A minibinder against a Glomeromycetes amidohydrolase

The target is an amidohydrolase from Glomeromycetes, and the sequence used may cover just one of its domains. The binder is a 94-residue minibinder.

Target: MLIINLVNECAKTAEEAINNKSEDLKSISLKIHEKPELAFKEKFAHDLLVKYLKDEGFEVTCNAYGIETAFVAEFSSKGGGGKVVSFNSEYDALPGIGHACGHNLIAISGVAAAIAIKAVFEKHKIPGRASYLLQ

Starting design: MSEEEKLMESNFNFTLNFTKEMVEEVLEHIFLPLEPEELVRKSDGVIMYMGSVIDPKGNVITPFPFGLIPEDPNFTLEDAREIFKKRIEEIKSR

The predicted pose of the binder on its target:
């Protein structure tokens, strides 16, 4: 099989995975947006996203790097050999473009990407590791 | 639907479409080697390429849309801001 054909098939798998989760991700995005919790703003999002990623089959480690509202979600295919694909979302990391994307959309983009890569590794039996870090 | 709700829906759709394109680019880096002219700056095992971060073992560590800045003594935060700004403008122009 030509590598280009495999890449195209993987891209289709990734797009379908994102599309299949679009309504879930929209619901999560709205819930985070509707809960402007001055004292708890990151905790609500943390708990909601941790539950969702666990339900999606990721192993989630809370309190990542000693930060209570941070977590790492990981998935390993075929023992985790091969490439590691990691996505990192930071709530306060929008220099000069923060008005275009809110905290909810920053988180949703990373979660969607991690789910897509996991689906690719699973369907096409590719050894690798997918991870998502929220801080 | 209010104007605020229309804006929220538009931003969500933009975000998902941007994510799909980022993932497609990441998939290419999983299987295909980068051309030498496409390599990003390298610093202490972290490489940044066109909005992606690639470690020295060839693993794609993509902190997209907002990523880890490579530990490159010559790569500044201003350099990263310009890269992200250009990438965002390209996506907005679709």
């Amino acid at each position: 099989m030509l590598i280009i054909n495999l890449v195209n098939e993987c891209a289709k798998t990734a797009e379908e995975a994102i599309n299949n989760k679009s309504e879930d991700l929209k619901s999560i995005s709205l819930k985070i947006h509707e809960k402007p919790e001055l004292a708890f703003k990151e905790k609500f999002a943390h708990d909601l996203l941790v539950k969702y990623l666990k339900d999606e089959g990721f192993e989630v480690t809370c309190n990542a790097y000693g930060i209570e509202t941070a977590f790492v979600a990981e998935f390993s295919s075929k023992g985790g050999g091969g490439k590691v694909v990691s996505f990192n979302s930071e709530y306060d990391a929008l220099p000069g473009i923060g008005h275009a994307c809110g905290h909810n959309l920053i988180a949703i983009s990373g979660v969607a990407a991690a789910i897509a890569i996991k689906a690719v590794f699973e369907k096409h039996k590719i050894p690798g590791r997918a991870s998502y870090l929220l801080q | 639907m209010s104007e605020e709700e229309k804006l929220m829906e538009s931003n969500f759709n933009f975000t998902l479409n941007f994510t799909k394109e980022m993932v497609e680019e990441v998939l290419e880096h999983i299987f295909l080697p980068l051309e030498p002219e496409e390599l990003v700056r390298k610093s202490d095992g972290v490489i940044m390429y066109m909005g992606s971060v690639i470690d020295p073992k060839g693993n794609v560590i993509t902190p997209f849309p907002f990523g880890l800045i490579p530990e490159d003594p010559n790569f500044t935060l201003e350099d990263a801001r310009e890269i992200f700004k250009k990438r965002i403008e390209e996506i907005k122009s679709r």

All structures here are models, and every effect on binding comes from calculation rather than experiment.

The starting design lays its first helix across the target's helices. Binder Phe12 rests against target Leu25, Lys26, Ser29 and Leu105, while binder Val23, Leu27, Ile30 and Phe31 cover a hydrophobic surface that includes target Val7, Cys10, Ala113, Ile117 and Phe121. Binder Glu9 forms a salt bridge with target Lys26, and binder Thr19 hydrogen-bonds to target Ser109. Alongside, the binder's third strand pairs with the target's strand at Val84 and Ser86.

Each design mutates the incumbent, the best binder so far, and is compared with it. Mutations always refer to binder positions.

Design 1. The mutation p.Asn11Phe replaces a first-helix residue that only grazes target Leu105. Predicted binding is about the same, so the starting design remains the incumbent. The new ring does pack against that leucine, and binder Met8 reaches target Cys101, but this peripheral packing seems to add little.

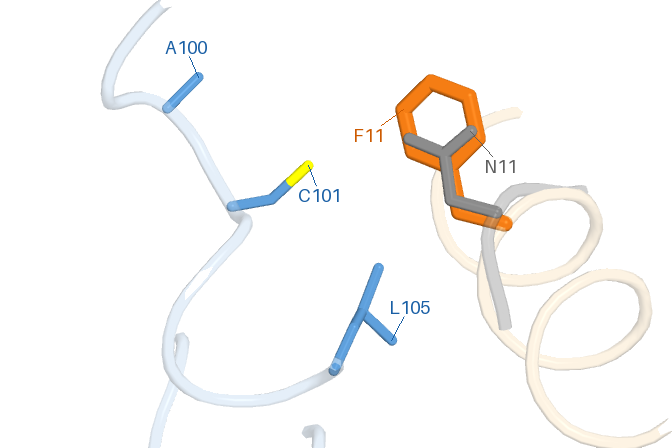
The p.Asn11Phe site with target Ala100, Cys101 and Leu105, showing the old side chain in gray, the new one in orange and target residues in blue. In every panel, a dashed line is a polar contact in that particular model; the discussion ignores those that don't recur across predictions.

Design 2. In the third strand, p.Leu68Gln changes a residue with no lasting target contact. The calculation has no real preference, and the mutation is dropped. Although the pose shifts, glutamine finds no partner either, which probably explains why polarity is tolerated here.

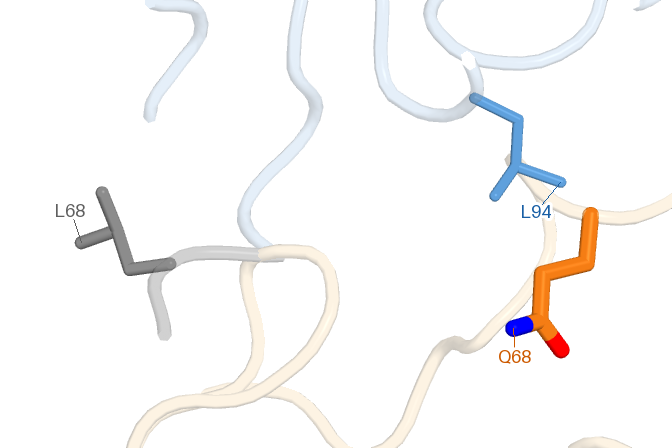
The p.Leu68Gln site near target Leu94, with the old binder superimposed on the new pose.

Design 3. Binder Thr62, also in the third strand, pairs its backbone with target Ser86 and leans on target Phe87. With p.Thr62Asn, the modelled interaction holds roughly steady and the incumbent stays. Asparagine keeps neither contact, but the binder repositions and its Thr19 packs against target Ser109, perhaps compensating.

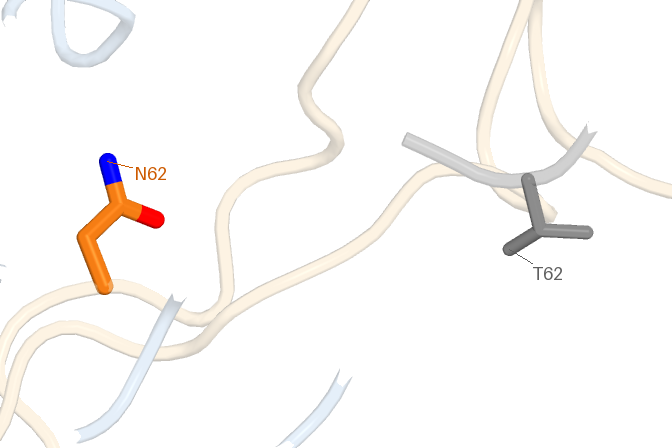
The p.Thr62Asn site, with the old binder overlaid on the new pose and no target residue close enough to draw.

Design 4. The mutation p.Asn59Leu alters a third-strand residue that lies against target Val84. It is expected to leave affinity about where it was and is not kept. Leucine makes no steady contact, and packing on target Leu105 and Val85 is lost elsewhere. The contacts do not explain why this costs so little.

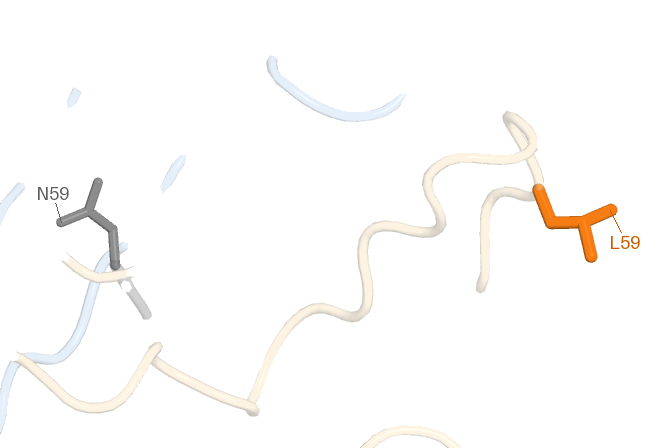
The p.Asn59Leu site, with the old binder fitted onto the new pose and no target residue in drawing range.

Design 5. In the second helix, p.Ile88Trp enlarges a residue that does not engage the target. By the model, this design is about as likely to bind as the incumbent, which stays. Tryptophan makes no stable contact either. Binder Arg87 gains a salt bridge to target Glu90 while binder Val26 leaves target Val85, possibly an even trade.

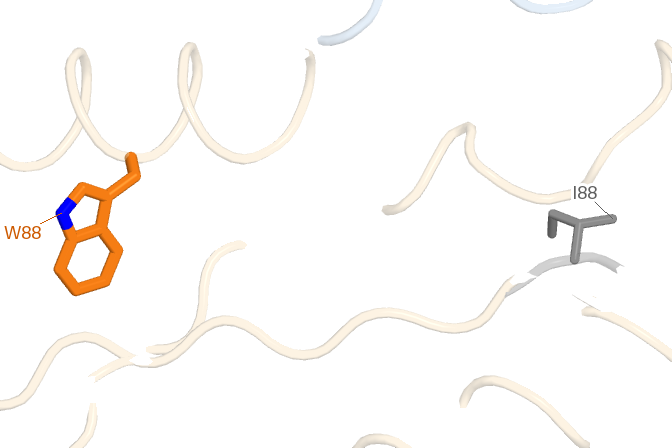
The p.Ile88Trp site, with the old binder superimposed on the new pose and no target residue near enough to show.

Design 6. This design pairs p.Asn11Tyr, at the residue brushing target Leu105, with p.Leu68Asn, at one lacking a steady partner. Predicted binding scarcely changes, and neither is retained. In a shifted pose, tyrosine packs on target Leu105 while asparagine stays unengaged. As in designs 1 and 2, both positions appear permissive.

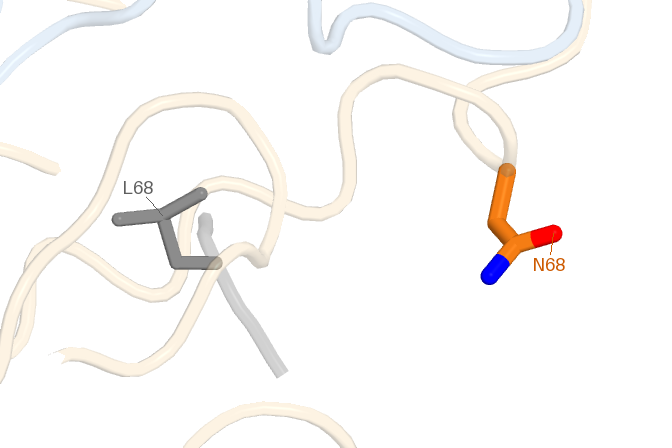
The p.Leu68Asn site, with the old binder overlaid on the new pose and no target residue close enough to draw.

Design 7. The mutation p.Glu28Lys reverses a first-helix charge just touching target Val7, and p.Gly67Met adds a side chain at a third-strand position without steady contacts. The modelled interaction gets stronger, and both enter the incumbent. Lysine still only skims target Val7, whereas methionine packs against target Gly102, Leu105 and Ile106. Binder Val23 also reaches target Ile117, and the salt bridge from binder Arg87 to target Glu90 forms. A flexible nonpolar chain covering a hydrophobic patch is a plausible cause, though neither mutation is tested alone.

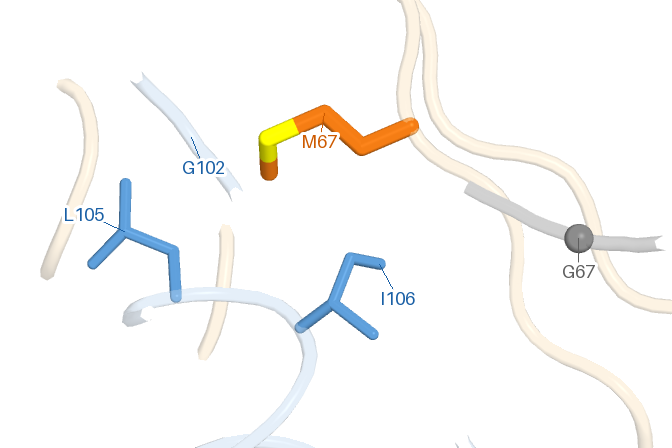
The p.Gly67Met site with target Gly102, Leu105 and Ile106, the old binder superimposed on the new pose.

Design 8. Two third-strand residues change: p.Asn59Asp, now in slight contact with target Lys83 and Val84, and p.Pro65Asn, lightly touching target Asn88 and Ile106. The pair is disfavored by the calculation and discarded. Aspartate finds no partner, while the new asparagine pairs its backbone with target Asn88. The pose shifts, and binder Met22 and Met67 lose target Phe87 and Gly102, respectively. The rearranged strand may fit less well, but the cost cannot be assigned to either mutation.

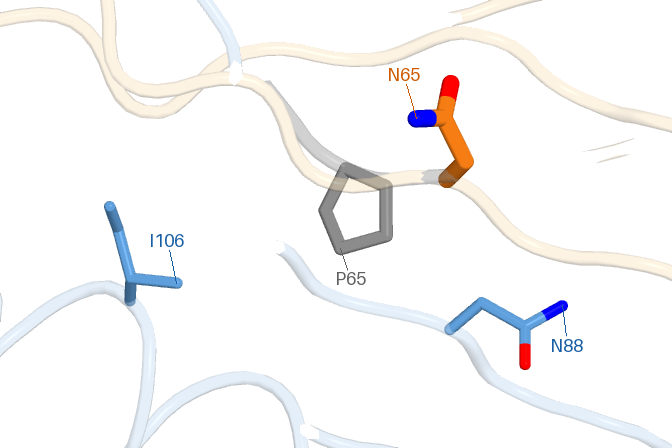
The p.Pro65Asn site with target Asn88 and Ile106.

Design 9. The mutation p.Leu27Ala shortens a first-helix residue nestled among target Cys10, Ala11, Ile117 and Val120, while p.Phe75Leu changes a loop residue grazing target Ile97. Predicted binding is weaker, so both are rejected. Alanine retains only target Cys10, and the loop leucine has no steady contact. A shift in pose also brings binder Glu24 near the like-charged target Glu15. An underfilled hydrophobic pocket is the likeliest explanation, although the loop mutation may contribute.

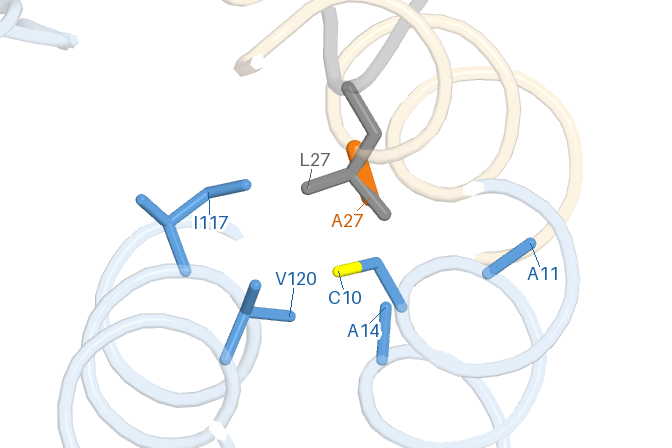
The p.Leu27Ala site with target Cys10, Ala11, Ala14, Ile117 and Val120.

Design 10. Just before the third strand, p.Gly58Asn replaces a loop glycine that makes a backbone hydrogen bond with target Lys83. This mutation is expected to enhance affinity greatly, and it joins the incumbent. Asn58 itself has no steady target contact. Instead, binder Asn59 hydrogen-bonds to target Lys83 and the backbone of target Gly82, and binder Ile30 packs against that lysine. The benefit thus looks indirect: asparagine restricts the backbone more than glycine and may position its neighbor better.

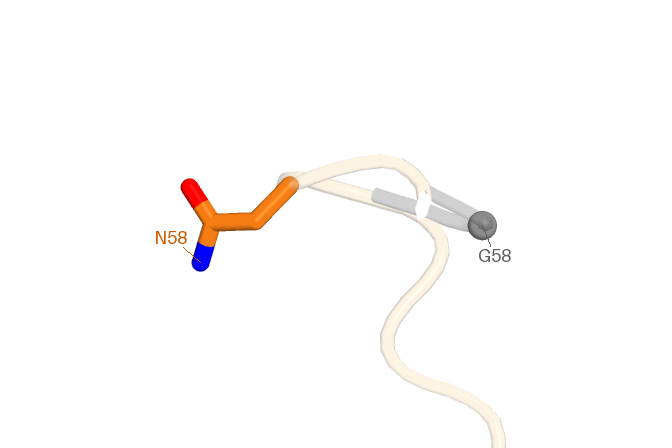
The p.Gly58Asn site, with the old binder fitted onto the new pose and no target residue in drawing range.

Design 11. With p.Phe12Tyr, a hydroxyl is added to the first-helix ring lying on target Leu25, Lys26 and Ser29. The calculation rates the two designs about equally, so phenylalanine stays. Tyrosine hydrogen-bonds to the backbone of target Ser22 and Lys26 but no longer packs on Ser29. Those bonds may merely repay the cost of taking the hydroxyl out of water.

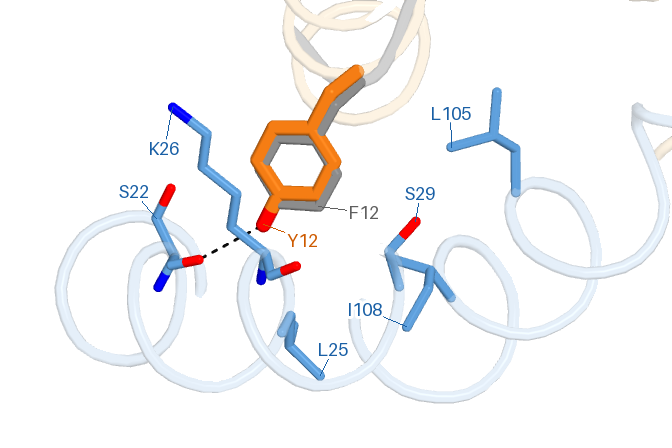
The p.Phe12Tyr site with target Ser22, Leu25, Lys26 and Ser29 among the residues drawn.

Design 12. Early in the first helix, p.Met8Leu swaps the residue resting on target His33. Expected affinity is essentially unchanged, and the incumbent stands. Leucine packs on the same histidine, suggesting that either nonpolar chain serves, although binder Leu32 loses touch with target Val7.

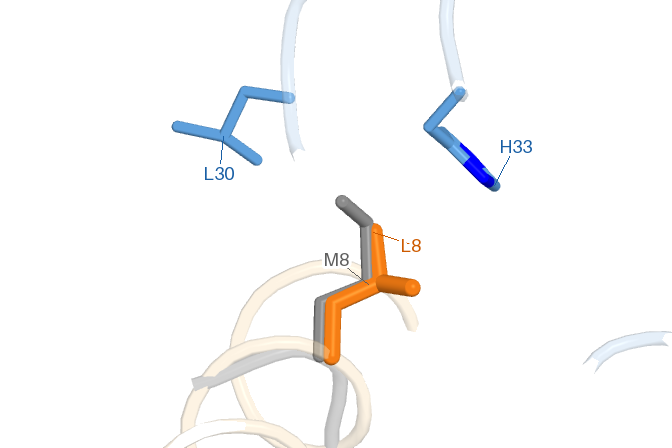
The p.Met8Leu site with target Leu30 and His33.

Design 13. Here p.Phe12Asn removes the ring from target Leu25, Lys26 and Ser29, and p.Pro65Val replaces a proline loosely touching target Asn88, Ser89, Ile106 and Ser109. The modelled interaction is about as strong as before, and neither is adopted. Asparagine packs on target Lys26 and hydrogen-bonds to Ser29, while valine pairs its backbone with target Asn88 and packs on Ile106. Position 12 may not need a ring, or the valine may mask its loss.

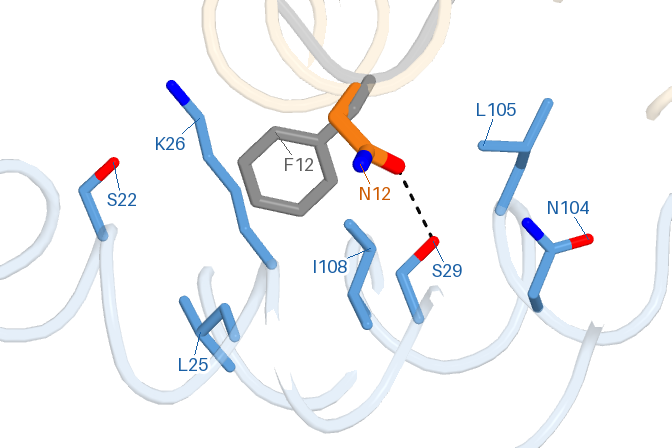
The p.Phe12Asn site with target Ser22, Leu25, Lys26 and Ser29 among its surroundings.

Design 14. The second-helix mutation p.Ile83Thr changes a residue packed against target Leu94. The design is about equally likely to bind, by the model, and is set aside. Threonine, also beta-branched, keeps that contact, which may be enough. New contacts from binder Leu68 and Glu71 to the same target loop bring no clear gain.

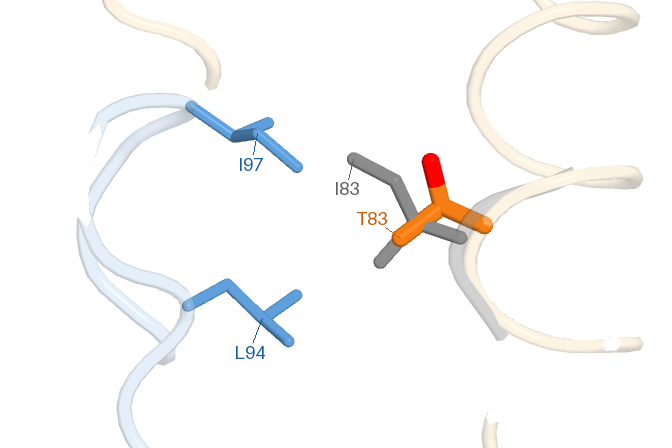
The p.Ile83Thr site with target Leu94 and Ile97.

Design 15. The mutation p.Lys20Phe replaces a first-helix lysine that packs on target Glu15 and Ile18 and hydrogen-bonds to Asn19. Its companion, p.Met67Lys, replaces the methionine on target Gly102, Leu105 and Ile106. Predicted binding is much weaker, and both are discarded. Phenylalanine keeps the packing but loses the hydrogen bond. Lys67 bonds to the backbone of target His103 and, of the old partners, holds only Ile106. Binder Leu27 also loses target Ile117. Removing a polar contact and putting charge on a hydrophobic patch could each be responsible.

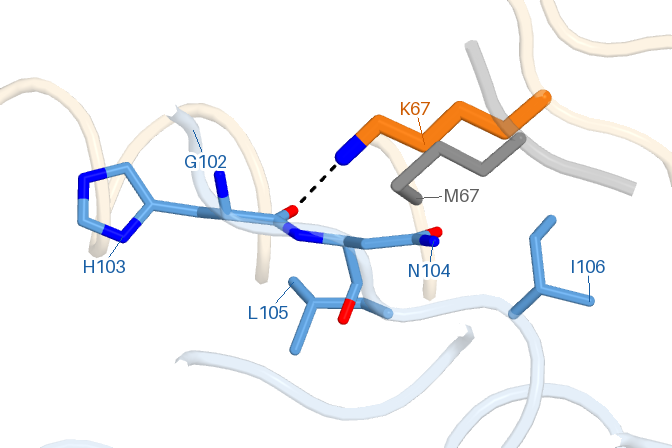
The p.Met67Lys site with target Gly102, His103, Asn104, Leu105 and Ile106.

Design 16. This design combines p.Phe12Tyr, again over target Leu25, Lys26 and Ser29, with p.Met48Asp, at a second-strand residue just reaching target Ser109. The calculation strongly disfavors it, and the incumbent stays. Tyrosine makes the backbone bonds seen earlier, while aspartate has no steady contact. Binder Val23 and Leu27 lose target Ile117, and binder Val26 loses target Phe87. Since tyrosine alone is neutral in design 11, aspartate is the likely cause, perhaps by burying a charge and disturbing the support for the first helix.

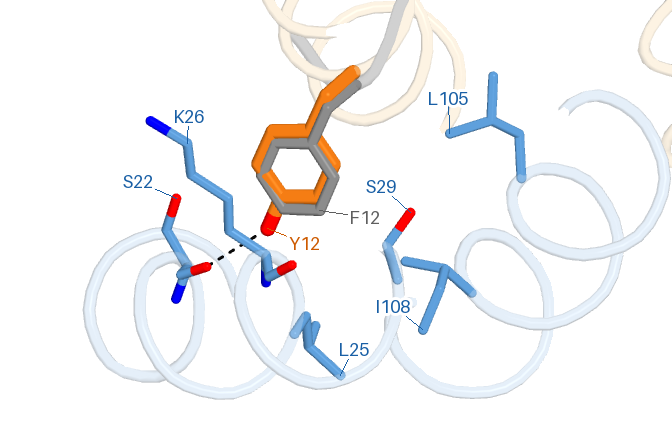
The p.Phe12Tyr site with target Ser22, Leu25, Lys26 and Ser29 among the residues shown.

Design 17. The mutation p.Val23Phe enlarges a first-helix residue fitted against target Ala113, Ala116 and Ile117, and p.Ile91Asn changes a second-helix residue skimming target Glu90. Together they are expected to reduce affinity and are not kept. Asparagine remains marginal. The ring leaves target Ala113 and reaches Ala14 and Val120, while binder Leu27 loses target Ile117 and Val120. Phenylalanine may crowd its neighbor out, although its effect is not isolated.

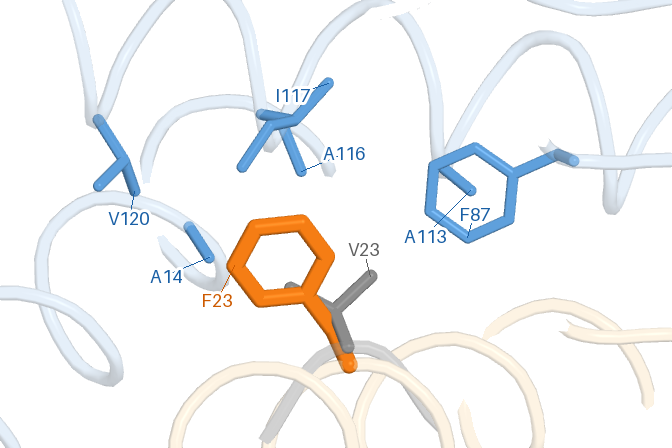
The p.Val23Phe site with target Ala14, Phe87, Ala113, Ala116, Ile117 and Val120.

Design 18. In the first helix, p.Lys28Arg changes a residue brushing target Val7, and p.Ile30Val trims one packed on target Lys83, Val85 and Phe121. Predicted binding stays about level, leaving the incumbent in place. Arginine is as peripheral as lysine, and valine keeps only target Lys83. New contacts from binder Leu68 and Ile69 to target Gly98 and His99 may offset the lost packing.

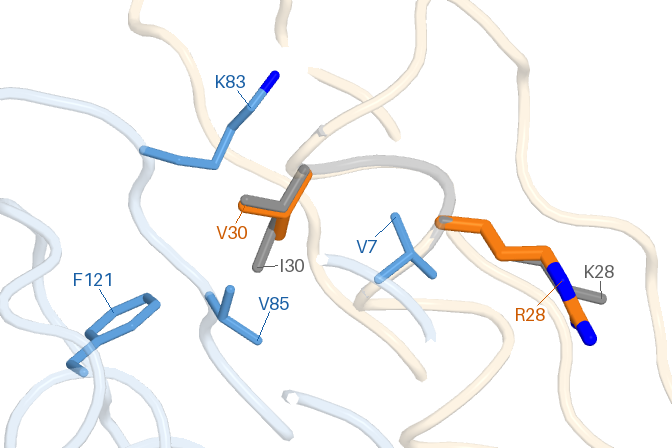
The p.Ile30Val and p.Lys28Arg sites with target Val7, Lys83, Val85 and Phe121.

The best overall is design 10, which carries p.Glu28Lys, p.Gly58Asn and p.Gly67Met. Its predicted binding is far stronger than that of the starting design, and its interface is modelled with confidence.

Final design: MSEEEKLMESNFNFTLNFTKEMVEEVLKHIFLPLEPEELVRKSDGVIMYMGSVIDPKNNVITPFPFMLIPEDPNFTLEDAREIFKKRIEEIKSR

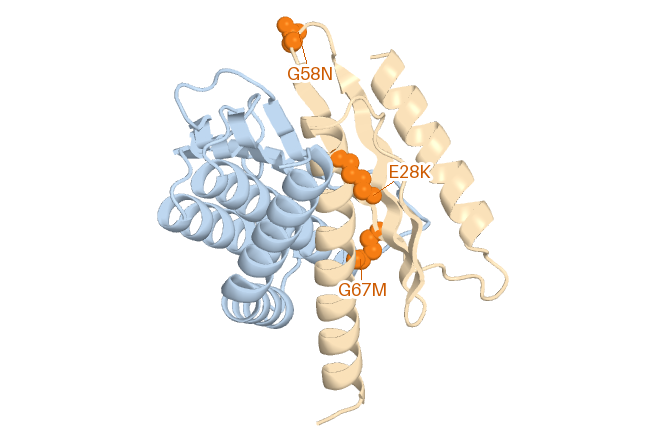
The whole final complex, with the target in pale blue, the binder in pale orange and side chains that differ from the start as orange spheres.

For this target, the predictions favor a helix with well-fitted hydrophobic side chains: compact Val23 against target Ala113, Ala116 and Ile117, larger Leu27 against target Cys10, Ile117 and Val120, and Phe31 around target Leu6 and Val7. Polar binder residues complement them, with Glu9 at target Lys26, Thr19 at target Ser109 and Lys20 at target Asn19.

Beside the helix, the favored design pairs a strand with target Val84, Ser86 and Asn88. It has asparagine at binder position 58, apparently helping Asn59 engage target Gly82 and Lys83, and nonpolar Met67 over target Leu105 and Ile106. Binder positions 8, 11, 12, 68, 83 and 88 tolerate the substitutions tried, with no predicted gain.

The calculations argue most clearly against aspartate at binder position 48. With less certainty, since the effects are not separated from those of partner mutations, they also discourage shrinking Leu27, enlarging Val23, putting charge at 67, making 20 aromatic, and combining aspartate at 59 with asparagine at 65. They favor preserving the helix's hydrophobic fit over adding contacts at the rim.